# Substitutions in a minibinder against a Marinicauda salina RNA polymerase sigma subunit

Target, RNA polymerase subunit sigma from Marinicauda salina: MKDRFAERLTGETPHLRRFARSLETDPDAADDLVQACLERAWRKRRLWNPRGSLRSWLFRILHREFLNARRGKGRTAETPPLDEDDMRLATGADQHDHMNCADALDAVAALPPDQRAAVSLVAFEDVSYMEAARILEIPEGTLRSRLARGRRALRDSLVAEEAPRQPQLRRVK

Starting minibinder: DEEEERRAIVVEILTIVIKLLARRLARSGSDDGPVAFLRRLAAELQSGPPPSLDEVIPEFRELLRDFEDRRERRR

Folding the sequences together gives this model.
């Protein structure tokens, strides 16, 4: 009984980590968030309805831990690094792998946290609107509004990136 | 219906994110492997009938994991 629940939790860890990293740009903060989520899920395991989705229940706990962490720490996670530090140093340094890791999901990381959460759950985790709204503890209309704004912001980022680009290599057919 | 609408929105968001990743990797002088893979995936999402999300989402998730793992090894 306990072993089966613990086994299921282990199977969900990759999904929890992915969601946590969409909320927390600092990998250490994201790992702390996952750990806090797993600890709380274990303590509350008798409250989980086995007919429901374990993943959605865990995402709800993780999101609540994220909100609690932000209240306790102030706004450290919301203050993004200056673009200049990341982009200009990378341009001058010519360190390929280092730059790629730092910039890979900057467009998503630039979204406000509520829009990041909506985009991550619906698109990255393939969660229905109703479940995403339950996870975030918001009305479905609010979820759809956040998703629409996140989509628009991502489109705007893509348009900005489509300004004349230096061709590197021809596309492979 | 709502589920079909949701799937279309998911395809749109994934396509945009994949294109953004590809463009940023290409700007940084990334090699052909990761950039070519991302561009191929974006093209599949945009071509003809929408692809099965059951295939696309796991590939996208593996991509994110690979980028996160590389970032952590740099530490």

All structures and outcomes here are computed predictions, and no binding was measured.

## Round 1: Ile9Glu

Ile9, in the binder's first helix, packs against target Leu147 and Arg151. With Ile9Glu, predicted affinity improves, and the variant becomes the parent, the design on which further substitutions are made. Glu9 keeps that packing and adds a salt bridge to Arg151 and a hydrogen bond to target Tyr129. The site appears to suit a carbon stem with an acidic tip.

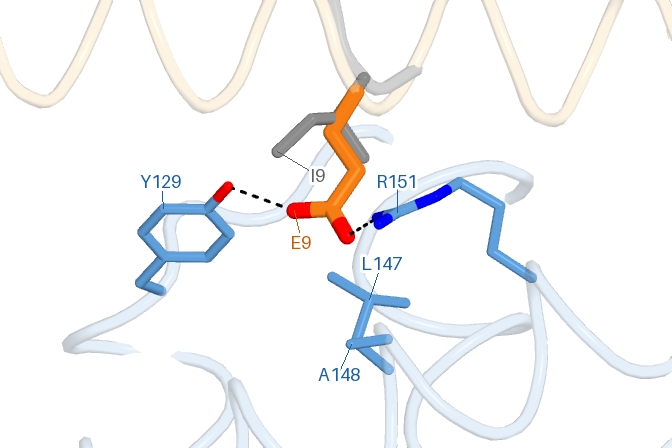
Ile9Glu near target Tyr129, Leu147 and Arg151, with the old side chain gray, the new one orange and target residues blue. Each close-up shows one of several predicted models, with close polar atoms joined by dashes; the text follows the consensus of the predictions, so the two can differ.

## Round 2: Leu20His + Phe67Glu

Binder Leu20 rests on target Ser157 and Leu158, while Phe67, in the third helix, only grazes target Leu105. The variant's modelled grip loosens, and the parent stays. His20 adds contact with target Ala107 and a hydrogen bond to the Leu154 backbone, but Glu67 lies near target Asp103. Charge repulsion may contribute, as may the loss of binder Glu9's hydrogen bond and Ile16's contact with Leu158.

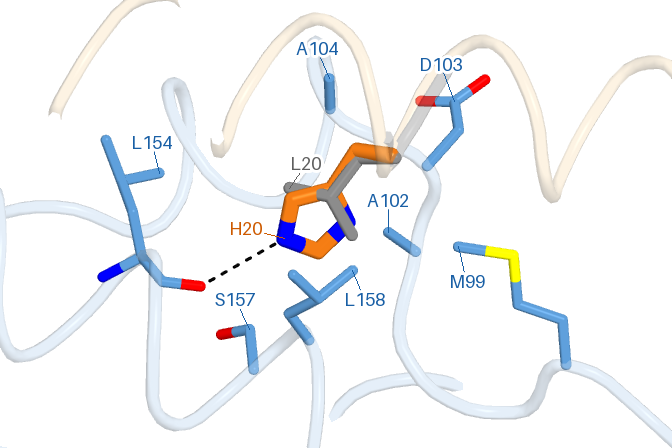
Leu20His near target Asp103, Leu154, Ser157 and Leu158.

## Round 3: Val17Ile + Arg24His

In the binder's first helix, Val17 touches target Phe124, and Arg24 lies against target Met99 and Asp103. Modelled in complex, the variant seems a stronger binder and becomes the parent. Ile17 also reaches target Leu154, while His24 keeps only Asp103. Fuller hydrophobic packing is a plausible cause, though neither substitution is tested alone.

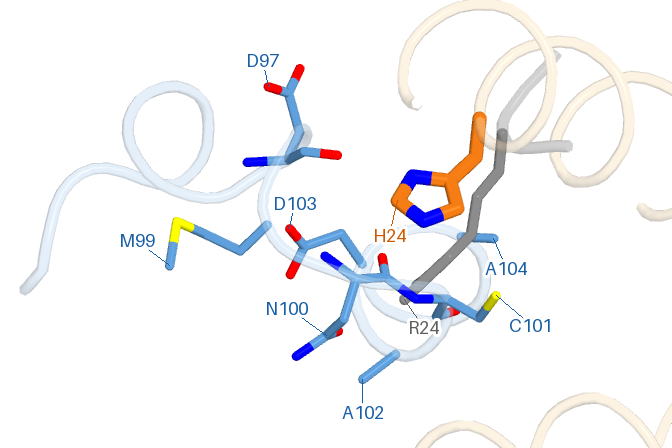
Arg24His near target Met99, Asn100 and Asp103.

## Round 4: Ile16Val + Arg23Met

Binder Ile16 packs on target Leu154, Arg155 and Leu158. Binder Arg23 touches target Glu161 and Glu162 and hydrogen-bonds to the backbone of Ser157 and Leu158. The predicted interface is about as good as the parent's, and the pair is not kept. Both new residues retain the packing, which may be why losing the hydrogen bonds has no evident cost.

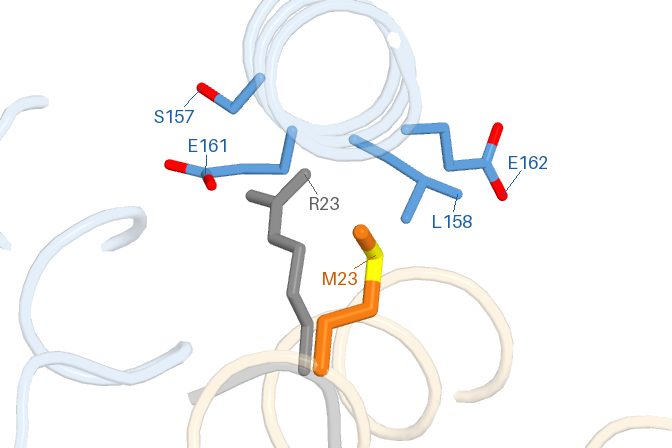
Arg23Met near target Ser157, Leu158, Glu161 and Glu162.

## Round 5: Ile13Gln + Ile16Gln

Binder Ile13 contacts target Ala123, Leu147 and Arg151, and Ile16 covers target Leu154, Arg155 and Leu158. After these substitutions, predicted affinity is far lower, and the parent stays. The variant cannot be placed reliably on the target, so its contacts are unknown. Polar amides probably suit this largely hydrophobic stretch poorly, since burying them costs hydrogen bonds to water.

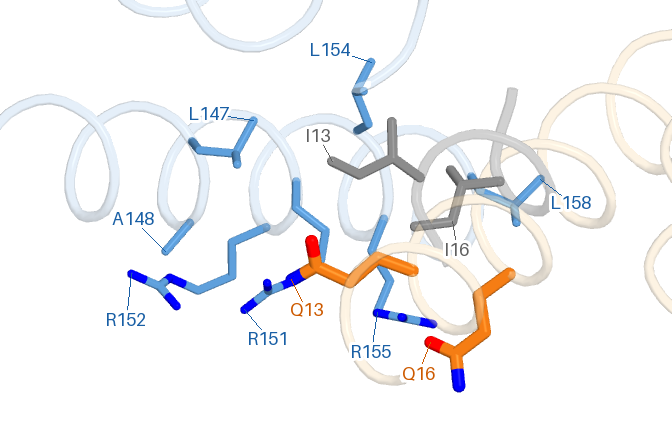
Ile13Gln + Ile16Gln, overlaid on the parent's pose, near target Leu147, Arg151, Leu154 and Leu158.

## Round 6: Ile17Gly + Glu68Gln

Binder Ile17 packs on target Phe124 and Leu154, and Glu68 forms a salt bridge with target Arg21. Predicted affinity worsens sharply, and the pair is dropped. Gly17 only brushes target Ala104, while Gln68 hydrogen-bonds to Arg21 and touches target Leu105. Glycine probably leaves a cavity and destabilizes the helix, but the lost charge pair may also matter.

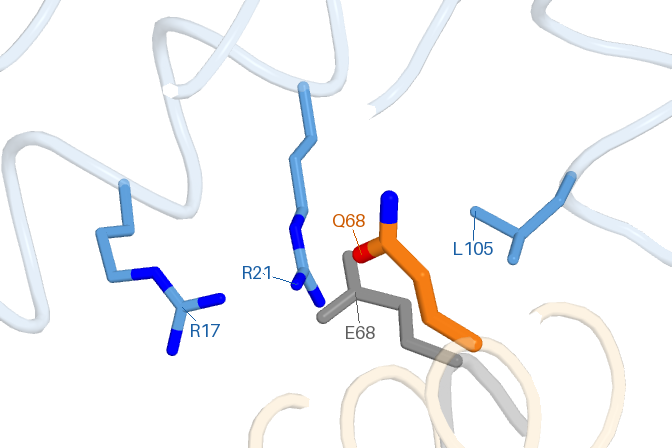
Glu68Gln near target Arg17, Arg21 and Leu105.

## Round 7: Glu2Trp + Leu25Phe

Binder Glu2 touches target Tyr129 and sits near the like-charged Glu140, whereas Leu25 has no stable target contact. The computed grip loosens, and the parent is retained. Trp2 leaves Tyr129 for target Arg144, and Phe25 makes no lasting contact. The lost Tyr129 packing may contribute, but the substitutions cannot be separated.

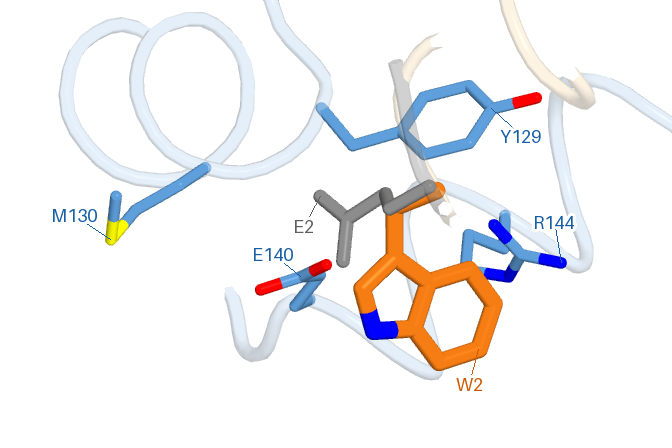
Glu2Trp near target Tyr129, Glu140 and Arg144.

## Round 8: Arg6Tyr

Binder Arg6 packs on target Val122, Ser128 and Tyr129 and forms a salt bridge with Asp126. The modelled variant appears to be a weaker binder and is set aside. Tyr6 gains target Leu147 and a hydrogen bond to the Val127 backbone, but gives up the salt bridge. The pose shifts: binder Val10 and Ile13 lose target Ala123, and Glu9 loses its bond to Tyr129. The ring seems to gain local contacts at its neighbors' expense.

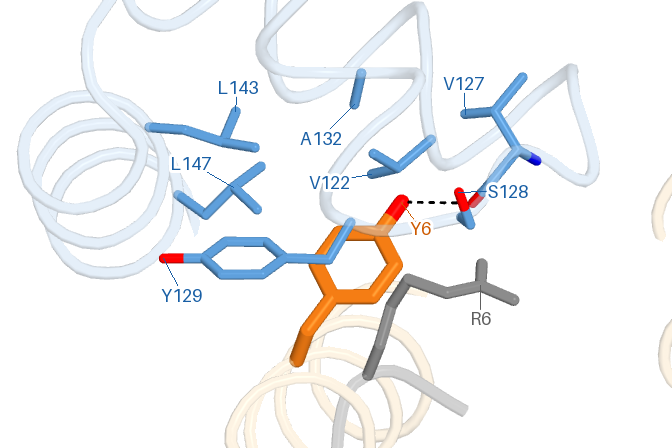
Arg6Tyr near target Val122, Val127, Tyr129 and Leu147.

## Round 9: Glu2Gln

The parent's Glu2 lies on target Tyr129, close to the acidic Glu140. With Glu2Gln, the predicted interface is likely on a par with the parent's, and Glu2 stays. Gln2 keeps the packing and replaces the repulsion with a hydrogen bond to Glu140. That charge clash, at the end of the helix, apparently costs little.

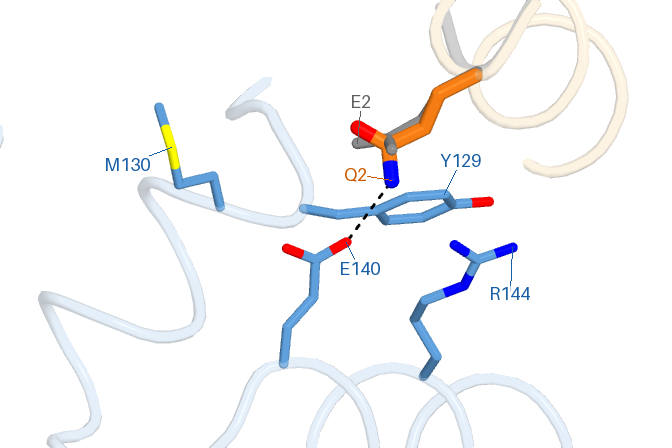
Glu2Gln near target Tyr129, Glu140 and Arg144.

## Round 10: Ile16His + Arg71Gln

Binder Ile16 contacts target Leu154, Arg155 and Leu158, while Arg71 just brushes target Cys101. After the substitutions, predicted affinity is lower, and the parent stays. His16 loses Leu158, and Gln71 only skims target Asp103. Together with the valine and glutamine variants, this suggests that position 16 prefers an aliphatic side chain, although each came with a second substitution.

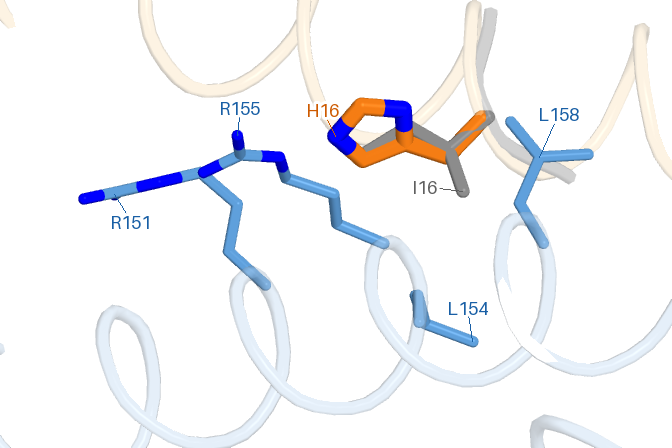
Ile16His near target Leu154, Arg155 and Leu158.

## Round 11: Arg70Asp

Arg70, in the binder's third helix, makes no persistent target contact. With Arg70Asp, predicted affinity is essentially maintained, and the substitution is not kept. Asp70 also stays clear of the target, which probably explains why reversing the charge is tolerated.

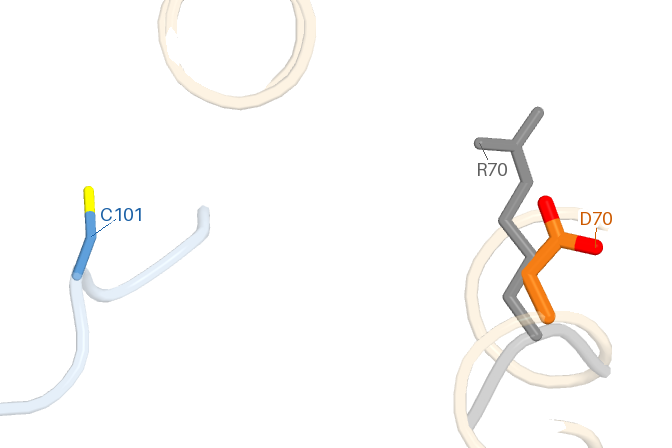
Arg70Asp with target Cys101.

## Round 12: Ile17Met + Arg23Ile

Binder Ile17 sits on target Phe124 and Leu154. Binder Arg23 touches target Glu161 and Glu162 and bonds to the backbone of Ser157 and Leu158. The modelled grip tightens, and the variant becomes the parent. Met17 keeps both partners and adds target Ala104 and Val108, while Ile23 touches only Glu161. The long, flexible methionine plausibly fills the hydrophobic pocket better, though Ile23 may contribute.

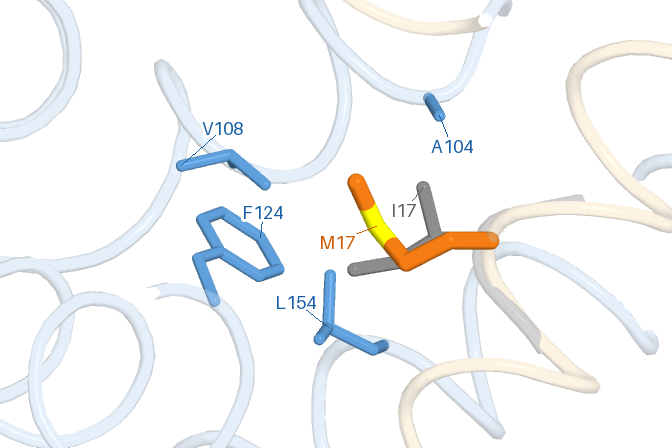
Ile17Met near target Ala104, Val108, Phe124 and Leu154.

## Round 13: Arg6Tyr + Glu68Ile

Binder Arg6 pairs with target Asp126 and packs on Val122, Ser128 and Tyr129. Binder Glu68 pairs with target Arg21 and touches Leu105. The modelled variant looks a much weaker binder and is dropped. Ile68 packs on target Arg18, Arg21, Leu105 and Phe124, while Tyr6 repeats the round 8 pattern, including the lost Ala123 contacts. The added packing apparently cannot offset that disturbance and the removal of both salt bridges.

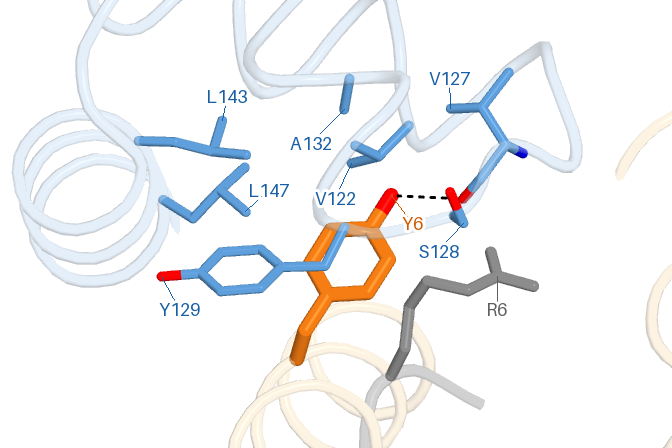
Arg6Tyr near target Val122, Ser128, Tyr129 and Leu147.

## Round 14: Phe60Tyr + Arg65His

In the binder's third helix, Phe60 packs on target Phe124, and Arg65 has no regular target partner. The predicted interface is far poorer than the parent's, and the pair is not kept. Tyr60 still touches Phe124, and His65 remains free of the target. The contacts do not explain the drop.

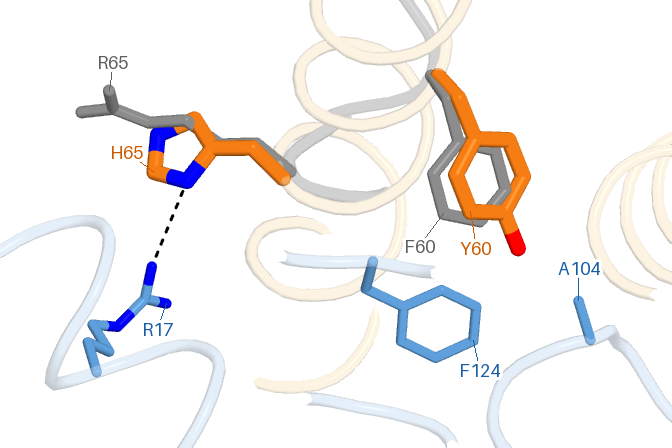
Phe60Tyr + Arg65His, with target Arg17, Ala104 and Phe124.

## Round 15: Arg65His

Binder Arg65, which lacks a stable target contact, is now replaced alone. After Arg65His, predicted affinity is about the same, and the parent stays. His65 makes no steady contact either. This points to Phe60Tyr as the main liability in round 14, perhaps because its hydroxyl is poorly accommodated in a nonpolar site.

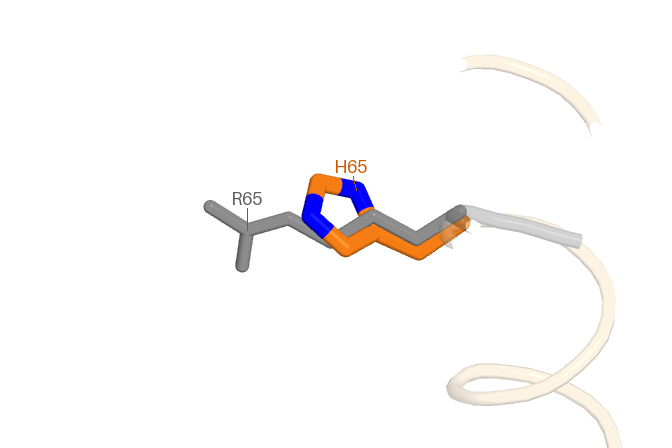
Arg65His, with no target residue close enough to be drawn.

## Round 16: Arg6Tyr + Leu25Met

Binder Arg6 contacts target Val122, Asp126, Ser128 and Tyr129, while Leu25 holds no lasting contact. Predicted affinity worsens greatly, and the parent is retained. Met25 stays off the target. With Tyr6, the Asp126 salt bridge, the Ala123 packing and binder Glu9's bond to Tyr129 are again lost. Tyr6 probably accounts for part of the decline, but the contacts do not explain why it exceeds that of round 8.

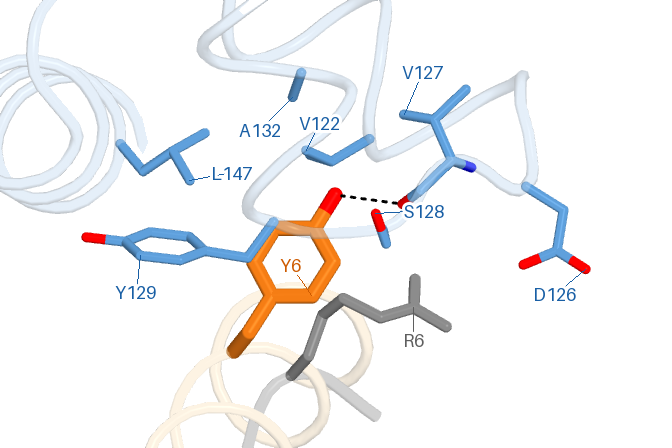
Arg6Tyr near target Val122, Asp126, Tyr129 and Leu147.

## Round 17: Arg71Tyr

In the current parent, binder Arg71 forms salt bridges with target Asp103 and Asp106 and packs on Leu105. The variant's predicted grip loosens, and Arg71 stays. Tyr71 touches only target Ala102, and binder Glu68 also loses Leu105. A neutral ring is probably a poor replacement for a positive charge beside this acidic patch.

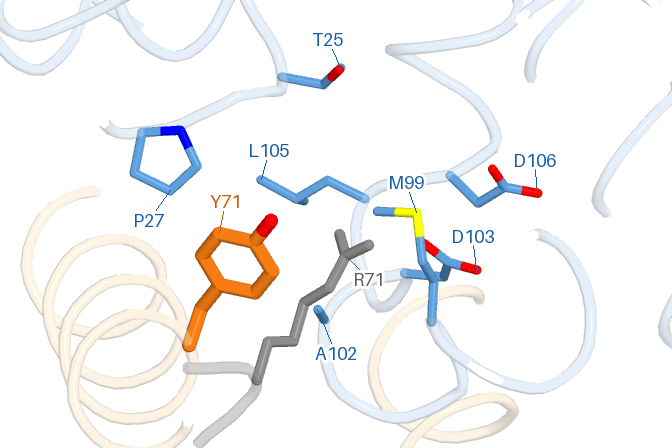
Arg71Tyr near target Ala102, Asp103, Leu105 and Asp106.

## What the predictions favor

The best design is the round 12 variant, which carries Ile9Glu + Val17Met + Arg23Ile + Arg24His relative to the start. It is predicted to bind far better than the starting design, with a confidently modelled interface.

Final minibinder: DEEEERRAEVVEILTIMIKLLAIHLARSGSDDGPVAFLRRLAAELQSGPPPSLDEVIPEFRELLRDFEDRRERRR

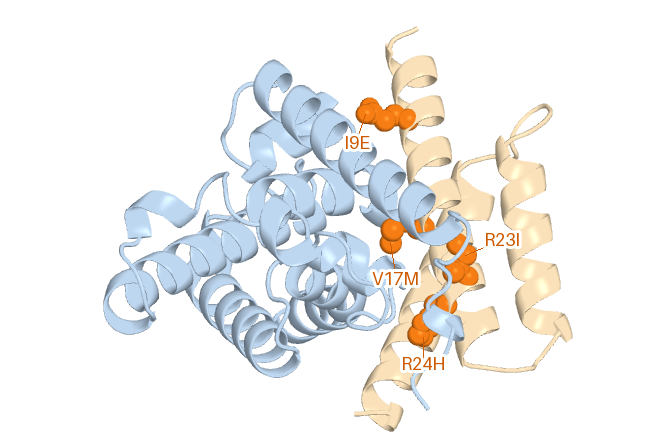
The final complex, with the target pale blue, the binder pale orange and side chains that differ from the start as orange spheres.

The predictions favor a hydrophobic face on the binder's first helix. Val10, Ile13 and Leu14 cover the target surface around Ala123, while Ile16 and Leu20 meet target Leu158. Position 17 appears to suit a long nonpolar side chain that reaches target Ala104, Val108, Phe124 and Leu154. Binder Phe60 also packs on Phe124 from the third helix.

Around this core, the models favor complementary charges. Binder Glu9, the only gain isolated to one substitution, pairs with target Arg151 and hydrogen-bonds to Tyr129. Binder Arg6 pairs with target Asp126, Glu68 with target Arg21, and Arg71 with target Asp103 and Asp106. Binder positions 2, 23, 65 and 70 tolerate at least some replacements.

The predictions disfavor tyrosine at binder positions 6 and 71, and very likely at 60. On the weaker evidence of paired substitutions, they also disfavor polar residues at 13 and 16, glycine at 17, an acid at 67 and loss of the acid at 68. Added contacts seem not to help when they cost existing salt bridges or core packing.